# Designing a minibinder against a Bacteroidota peptidylprolyl isomerase

A phenylalanine sits beside a tyrosine on a helical face of the target, a peptidylprolyl isomerase from Bacteroidota, amid many lysines and arginines. The binder designed against this face has 82 residues. All structures and outcomes here are computed predictions, untested by experiment.

Target sequence: MKNLITCLCLTAFAFVAQAQEPTKYQKGRATLFSTYIADKMDLNEDQEKLVYNVMLERVVNANAKIKANKDISKEDKQAIYKAEFSNAQNKLAAEFGEKQARKMMLLSNEARKNADKQ

Starting binder: SDDAAEDFFLALAGDPSATAEQLAEGVELLIAFIRDRKVDGFSEEDLEKYRAAVEAAGGDKEKLGATLYDLLNAYMFSQEPD

Backbone model:
């Protein structure tokens, strides 16, 4: 059987690019994640670009869902962050495997934490 | 400090050599940290689910690692800026 998971991830990835244009802030967040992950895991340029695009989709989708509900509760906001984090992890797992995907997601938390200190 | 505690949990969650005992203790410590700081978005019912998951894991390293990973990520989401 062909690897349908890889095909589905690539297809879904391409379709997300048709949404709103990402903001400079969203692109900056995706770069923050992808640059840090690539440095820590010794990723090549193609791998870093894949991580960047997954992280960009994660940030864009989370922001869009939160913005759509101006009276969103903190609980519902956290649920959106959880769902988009999980979506990003699944896409990375399809490309890099489960262990590597978990490490990438933990590194994204580290990157965000380090940036928030400044 | 909060920063040092967060660094500890991130390091533990990413440590492939962590033992089941260390992971179980990590979950309990993170629950205590969240409770002590009164972190928004965590009811006592929520925290009890994680503690019960530690008991249910029965020393299974993979289940304990998954429990720590899930709780740590939920905590990190609660720290996302508005």

Each mutant is made from, and compared with, the best design so far, called the template. Changes always refer to the binder.

1. F77Y and S78H alter binder helix 4, where Phe77 rests against target Tyr81, Lys82 and Phe85, and Ser78 grazes target Gln78. Predicted binding is worse than the template's. The mutant cannot be placed reliably, though added polarity may suit this aromatic patch poorly.

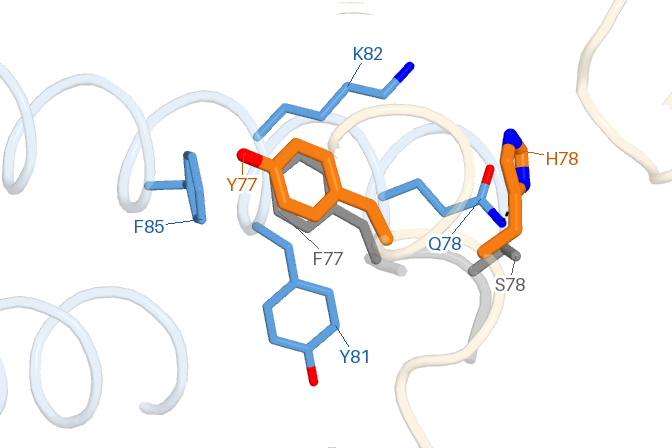
F77Y and S78H (old side chains gray, new orange) with target Gln78, Tyr81, Lys82 and Phe85 (blue). In every panel, a dashed line is a polar contact in that particular model; the text counts only contacts that most of the models share.

2. N73D and F77W change the same Phe77 along with binder Asn73, which touches target Phe85 and hydrogen-bonds to target Asn109. The binder is expected to attach far less firmly. Its position is uncertain; a partly buried charge or an oversized ring could be responsible.

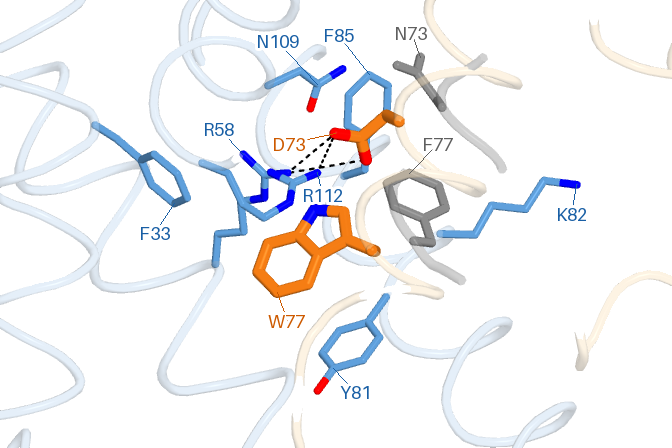
N73D and F77W near target Tyr81, Lys82, Phe85 and Asn109.

3. F77Y alone adds a hydroxyl to the ring lying against target Tyr81, Lys82 and Phe85. For modelled binding, it is detrimental. No dependable structure emerges, but the hydroxyl is the only difference, suggesting that the patch resists extra length or polarity.

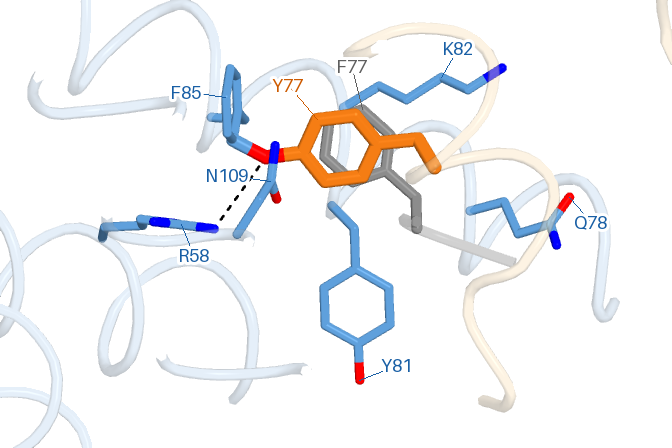
F77Y beside target Tyr81, Lys82 and Phe85.

4. E62Q neutralizes a helix 4 glutamate that has no lasting target contact. It makes predicted binding weaker. Binder Gln62 is likewise unengaged, while binder Leu10 loses touch with target Glu110. The contacts do not explain this distant effect.

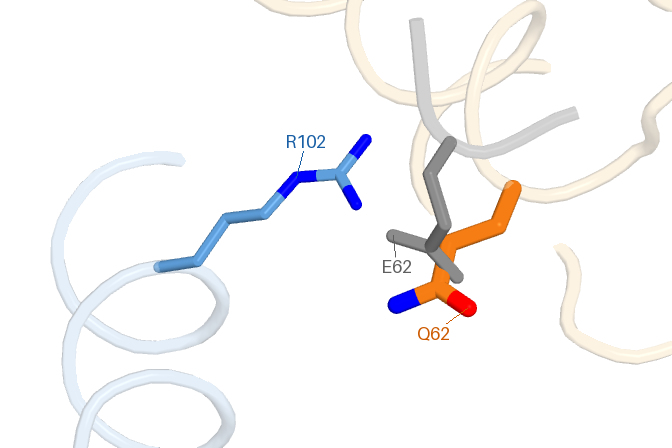
E62Q with target Arg102.

5. D7N removes the charge that pairs with target Lys113, and F77A strips the ring from the aromatic patch. Computed affinity falls below the template's. The binding geometry is unresolved, and losing either the salt bridge or the nonpolar bulk could account for the decline.

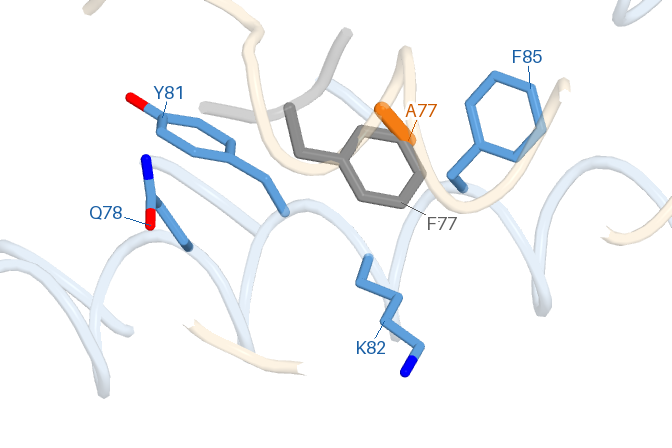
F77A near target Gln78, Tyr81, Lys82 and Phe85.

6. A66Y enlarges a residue that brushes target Arg102. Y69F trims a tyrosine that lies against target Gln89, Arg102 and Leu106 and hydrogen-bonds to that glutamine. The prediction is impaired binding. With no trustworthy placement, crowding and the missing hydroxyl are both plausible causes.

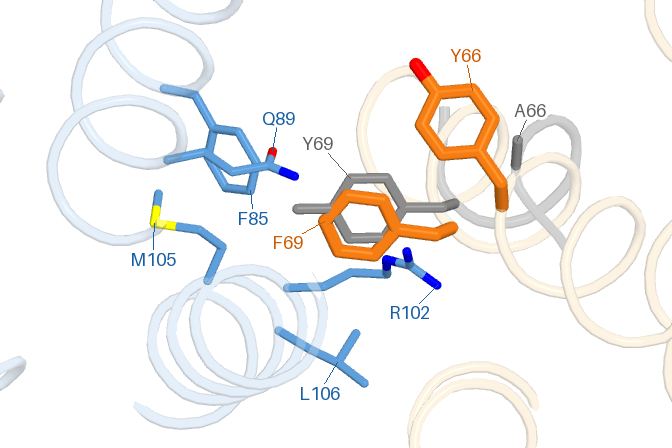
A66Y and Y69F near target Gln89, Arg102 and Leu106.

7. E80V and D82N alter the binder's tail, where Glu80 touches target Tyr81 and forms a salt bridge with target Arg112, and Asp82 skims target Lys77. Predicted binding is about level with that of the template, which is retained. Binder Val80 still touches target Tyr81, and binder Asn82 gains a backbone hydrogen bond to it, perhaps offsetting the lost bridge.

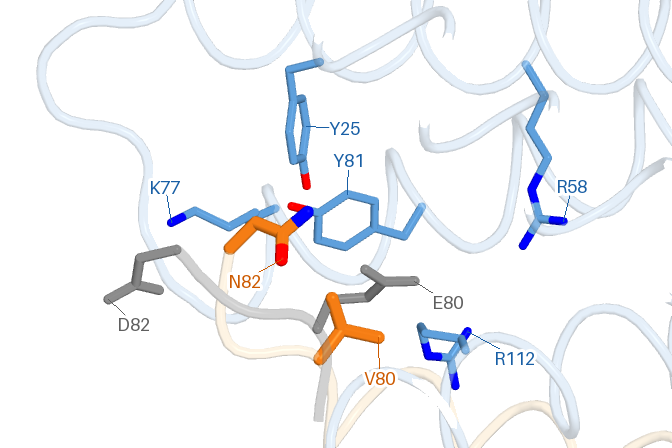
E80V and D82N near target Lys77, Tyr81 and Arg112.

8. Y69D replaces the ring against target Gln89, Arg102 and Leu106, while N73Y replaces the amide bonded to target Asn109. The mutant is predicted to hold on far less firmly. No clear arrangement results, so lost packing at the first position and crowding at the second remain inferences.

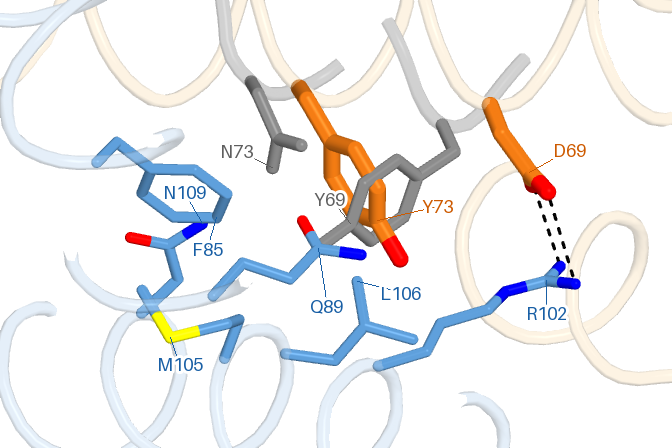
Y69D and N73Y near target Phe85, Gln89, Arg102, Leu106 and Asn109.

9. L10K replaces a helix 1 leucine lying against target Glu110. For predicted binding it is highly beneficial, and the mutant becomes the template. Binder Lys10 keeps that contact and adds a salt bridge, probably a better match for an acidic neighbour. The binder also shifts: its Asp70 pairs with target Arg102, its Ala66 meets that arginine, and its Tyr69 reaches target Lys103. Bridges from binder Asp3 to target Lys117 and from binder Asp7 to target Lys113 disappear.

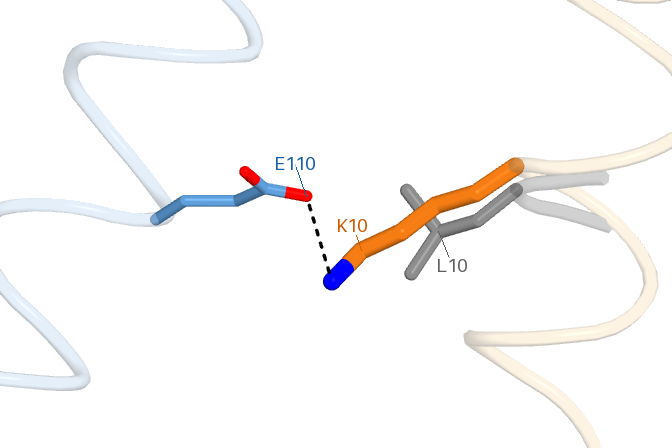
L10K beside target Glu110, with the earlier binder overlaid on the mutant's pose.

10. E62D shortens the glutamate with no lasting target contact, and F77V replaces the ring against target Tyr81, Lys82 and Phe85. Together they make modelled binding stronger, and both enter the template. Binder Val77 keeps the ring's partners, while binder Asp40 gains a salt bridge to target Lys74 and binder Gly41 a backbone hydrogen bond to target Lys82. Some packing against target Lys103 and Leu106 is lost. A compact valine may let the loop settle closer, but neither change is tested alone.

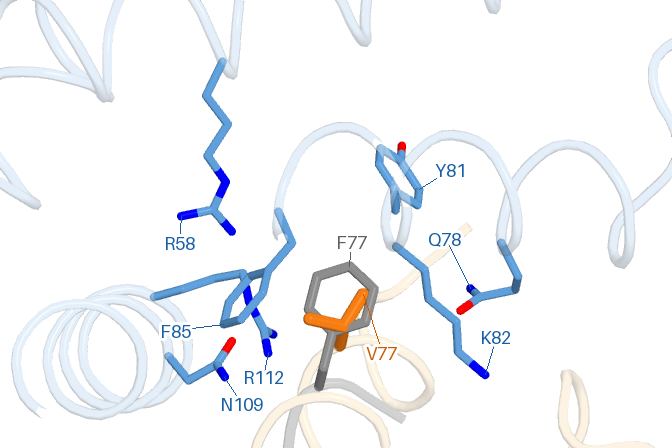
F77V beside target Tyr81, Lys82 and Phe85.

11. F42Y alters a loop residue that just reaches target Lys82, and Y69K replaces the ring against target Arg102 and Leu106. Predicted affinity is greatly diminished. The complex is poorly defined; a lysine beside the target's arginine could bring repulsion as well as poorer packing, although F42Y may contribute.

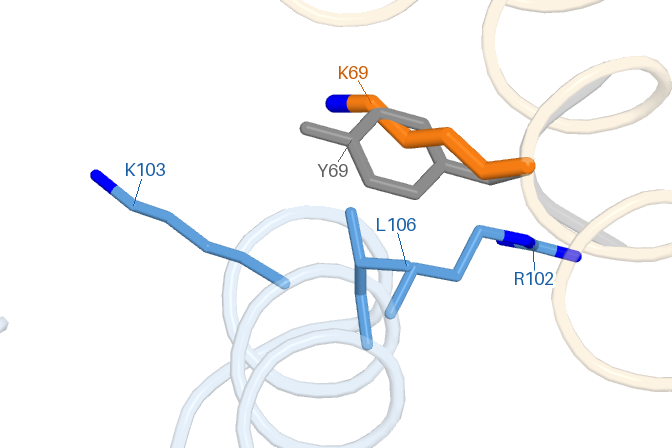
Y69K overlaid on the template's pose, with target Arg102, Lys103 and Leu106.

12. E28R in helix 2 and A56K in helix 3 replace residues without persistent target contacts. The calculation gives improved binding, and both changes join the template. Neither new side chain engages the target, so the contacts leave the gain unexplained.

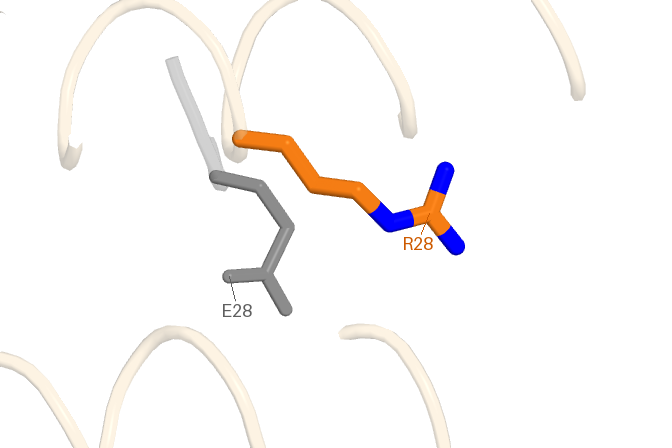
E28R, with no target residue close enough to draw.

13. Y69F alters the ring against target Arg102 and Leu106. N73S shortens an asparagine that now touches target Phe85 and Leu106 and hydrogen-bonds to the target's Leu106 backbone and Asn109. Predicted binding is far worse than the template's. Binder Phe69 keeps its neighbours, but binder Ser73 retains only target Phe85, and binder Lys10 loses target Leu106 and Glu110. Serine may be too short for the hydrogen bonds, though the two changes are not separated.

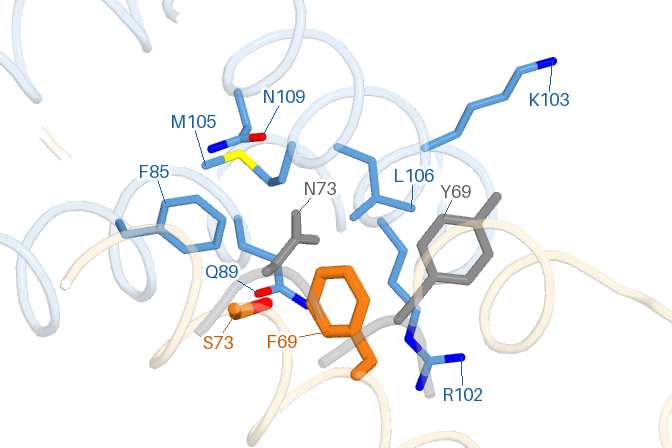
Y69F and N73S near target Phe85, Gln89, Arg102, Leu106 and Asn109.

14. E6N removes a charge paired with target Lys113, and N73F replaces the amide bonded to target Leu106 and Asn109. The binder is expected to attach much less firmly. It finds no convincing position, possibly because phenylalanine is bulky and cannot make those bonds, or because the charge pair is gone.

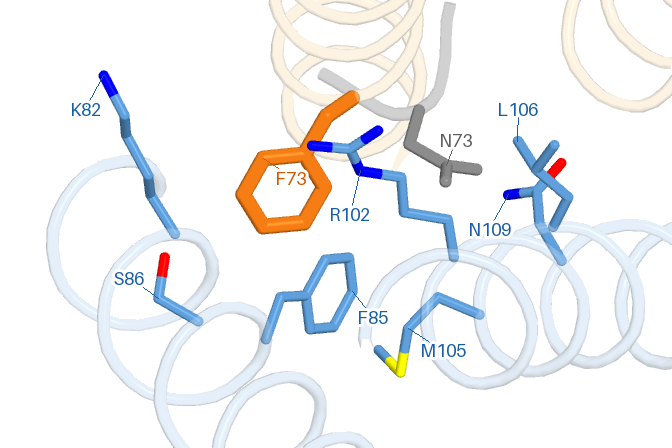
N73F near target Phe85, Leu106 and Asn109.

15. V77G deletes the side chain nestled against target Tyr81, Lys82 and Phe85. For computed binding, this is severely detrimental. Binder Gly77 only grazes target Asn109 and Arg112. It likely leaves the patch unfilled and may also loosen the helix.

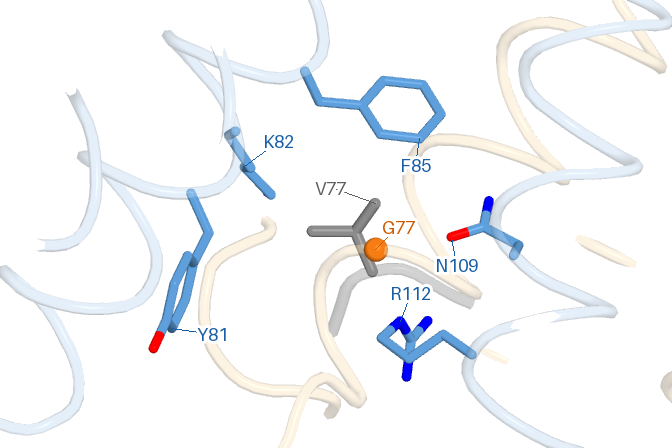
V77G with target Tyr81, Lys82, Phe85, Asn109 and Arg112.

16. D70R reverses the charge of an aspartate that hydrogen-bonds to target Gln89 and pairs with target Arg102. It makes predicted binding far weaker. No reliable complex is found, and repulsion between the two arginines is the likely reason.

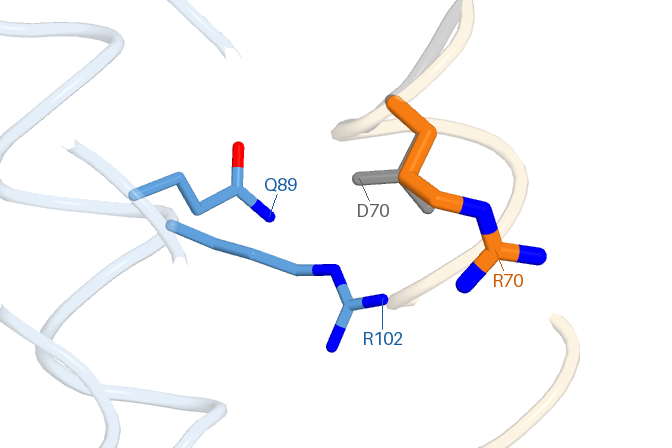
D70R overlaid on the template's pose, with target Gln89 and Arg102.

17. K10R replaces the lysine against target Leu106 and Glu110, and G41E replaces the glycine whose backbone bonds to target Lys82. Modelled affinity drops steeply. Binder Arg10 preserves the salt bridge, but binder Glu41 trades the backbone bond for contact with target Gln78, and binder Asp70 loses its bond to target Gln89 and its packing against target Arg102. Either larger side chain might disturb the fit.

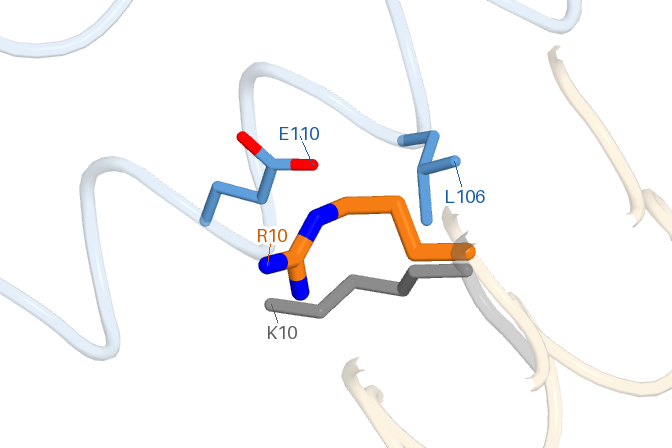
K10R beside target Leu106 and Glu110.

18. K10H alone replaces the lysine that touches target Leu106 and pairs with target Glu110. The prediction is greatly impaired binding. Binder His10 reaches both, but a hydrogen bond replaces the salt bridge, probably because histidine is mostly uncharged. Binder Asp7 regains its bridge to target Lys113, while binder Glu6 loses packing there and binder Asp70 loses its bond to target Gln89.

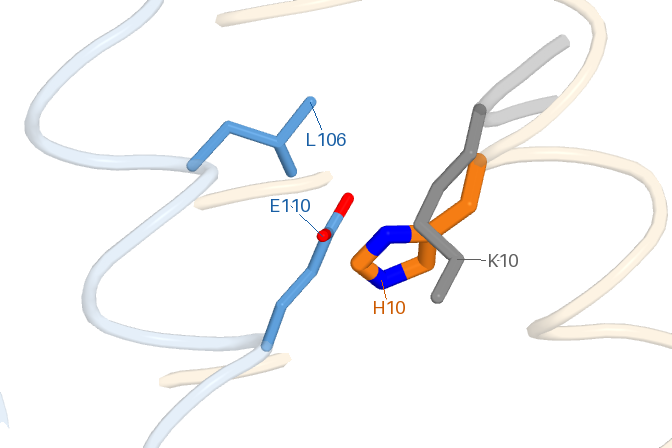
K10H beside target Leu106 and Glu110.

The best design is mutant 12, carrying L10K, E28R, A56K, E62D and F77V. It is predicted to bind far better than the start, with a confidently modelled interface.

Final binder: SDDAAEDFFKALAGDPSATAEQLAEGVRLLIAFIRDRKVDGFSEEDLEKYRAAVEKAGGDKDKLGATLYDLLNAYMVSQEPD

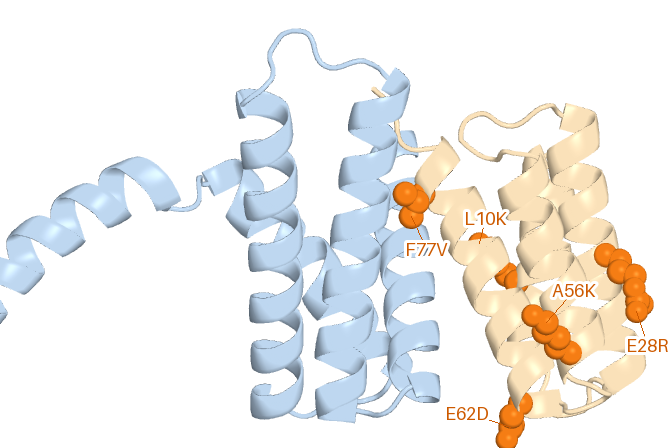
The final complex, with the target pale blue, the binder pale orange and side chains that differ from the start as orange spheres.

The predictions favor a binder whose helix 4 carries the centre of the interface. Position 77 suits a medium-sized nonpolar side chain against target Tyr81, Lys82 and Phe85, with valine in the best design. Binder Asn73 supplies hydrogen bonds to target Leu106 and Asn109, and binder Tyr69 lays a ring against target Arg102 and Leu106. Every mutant altering either fares worse, though always with a second change present.

Around that centre, the predictions favor complementary charges, most clearly binder Lys10 facing target Glu110 and binder Asp70 facing target Arg102. Binder Asp3 and Glu6 pair with target Lys113, and binder Asp40 with target Lys74, while the tail's bridge to target Arg112 appears replaceable. The predictions argue against tyrosine or glycine at binder position 77, histidine at 10 and arginine at 70, and for caution in replacing Gly41, whose backbone bonds to the target.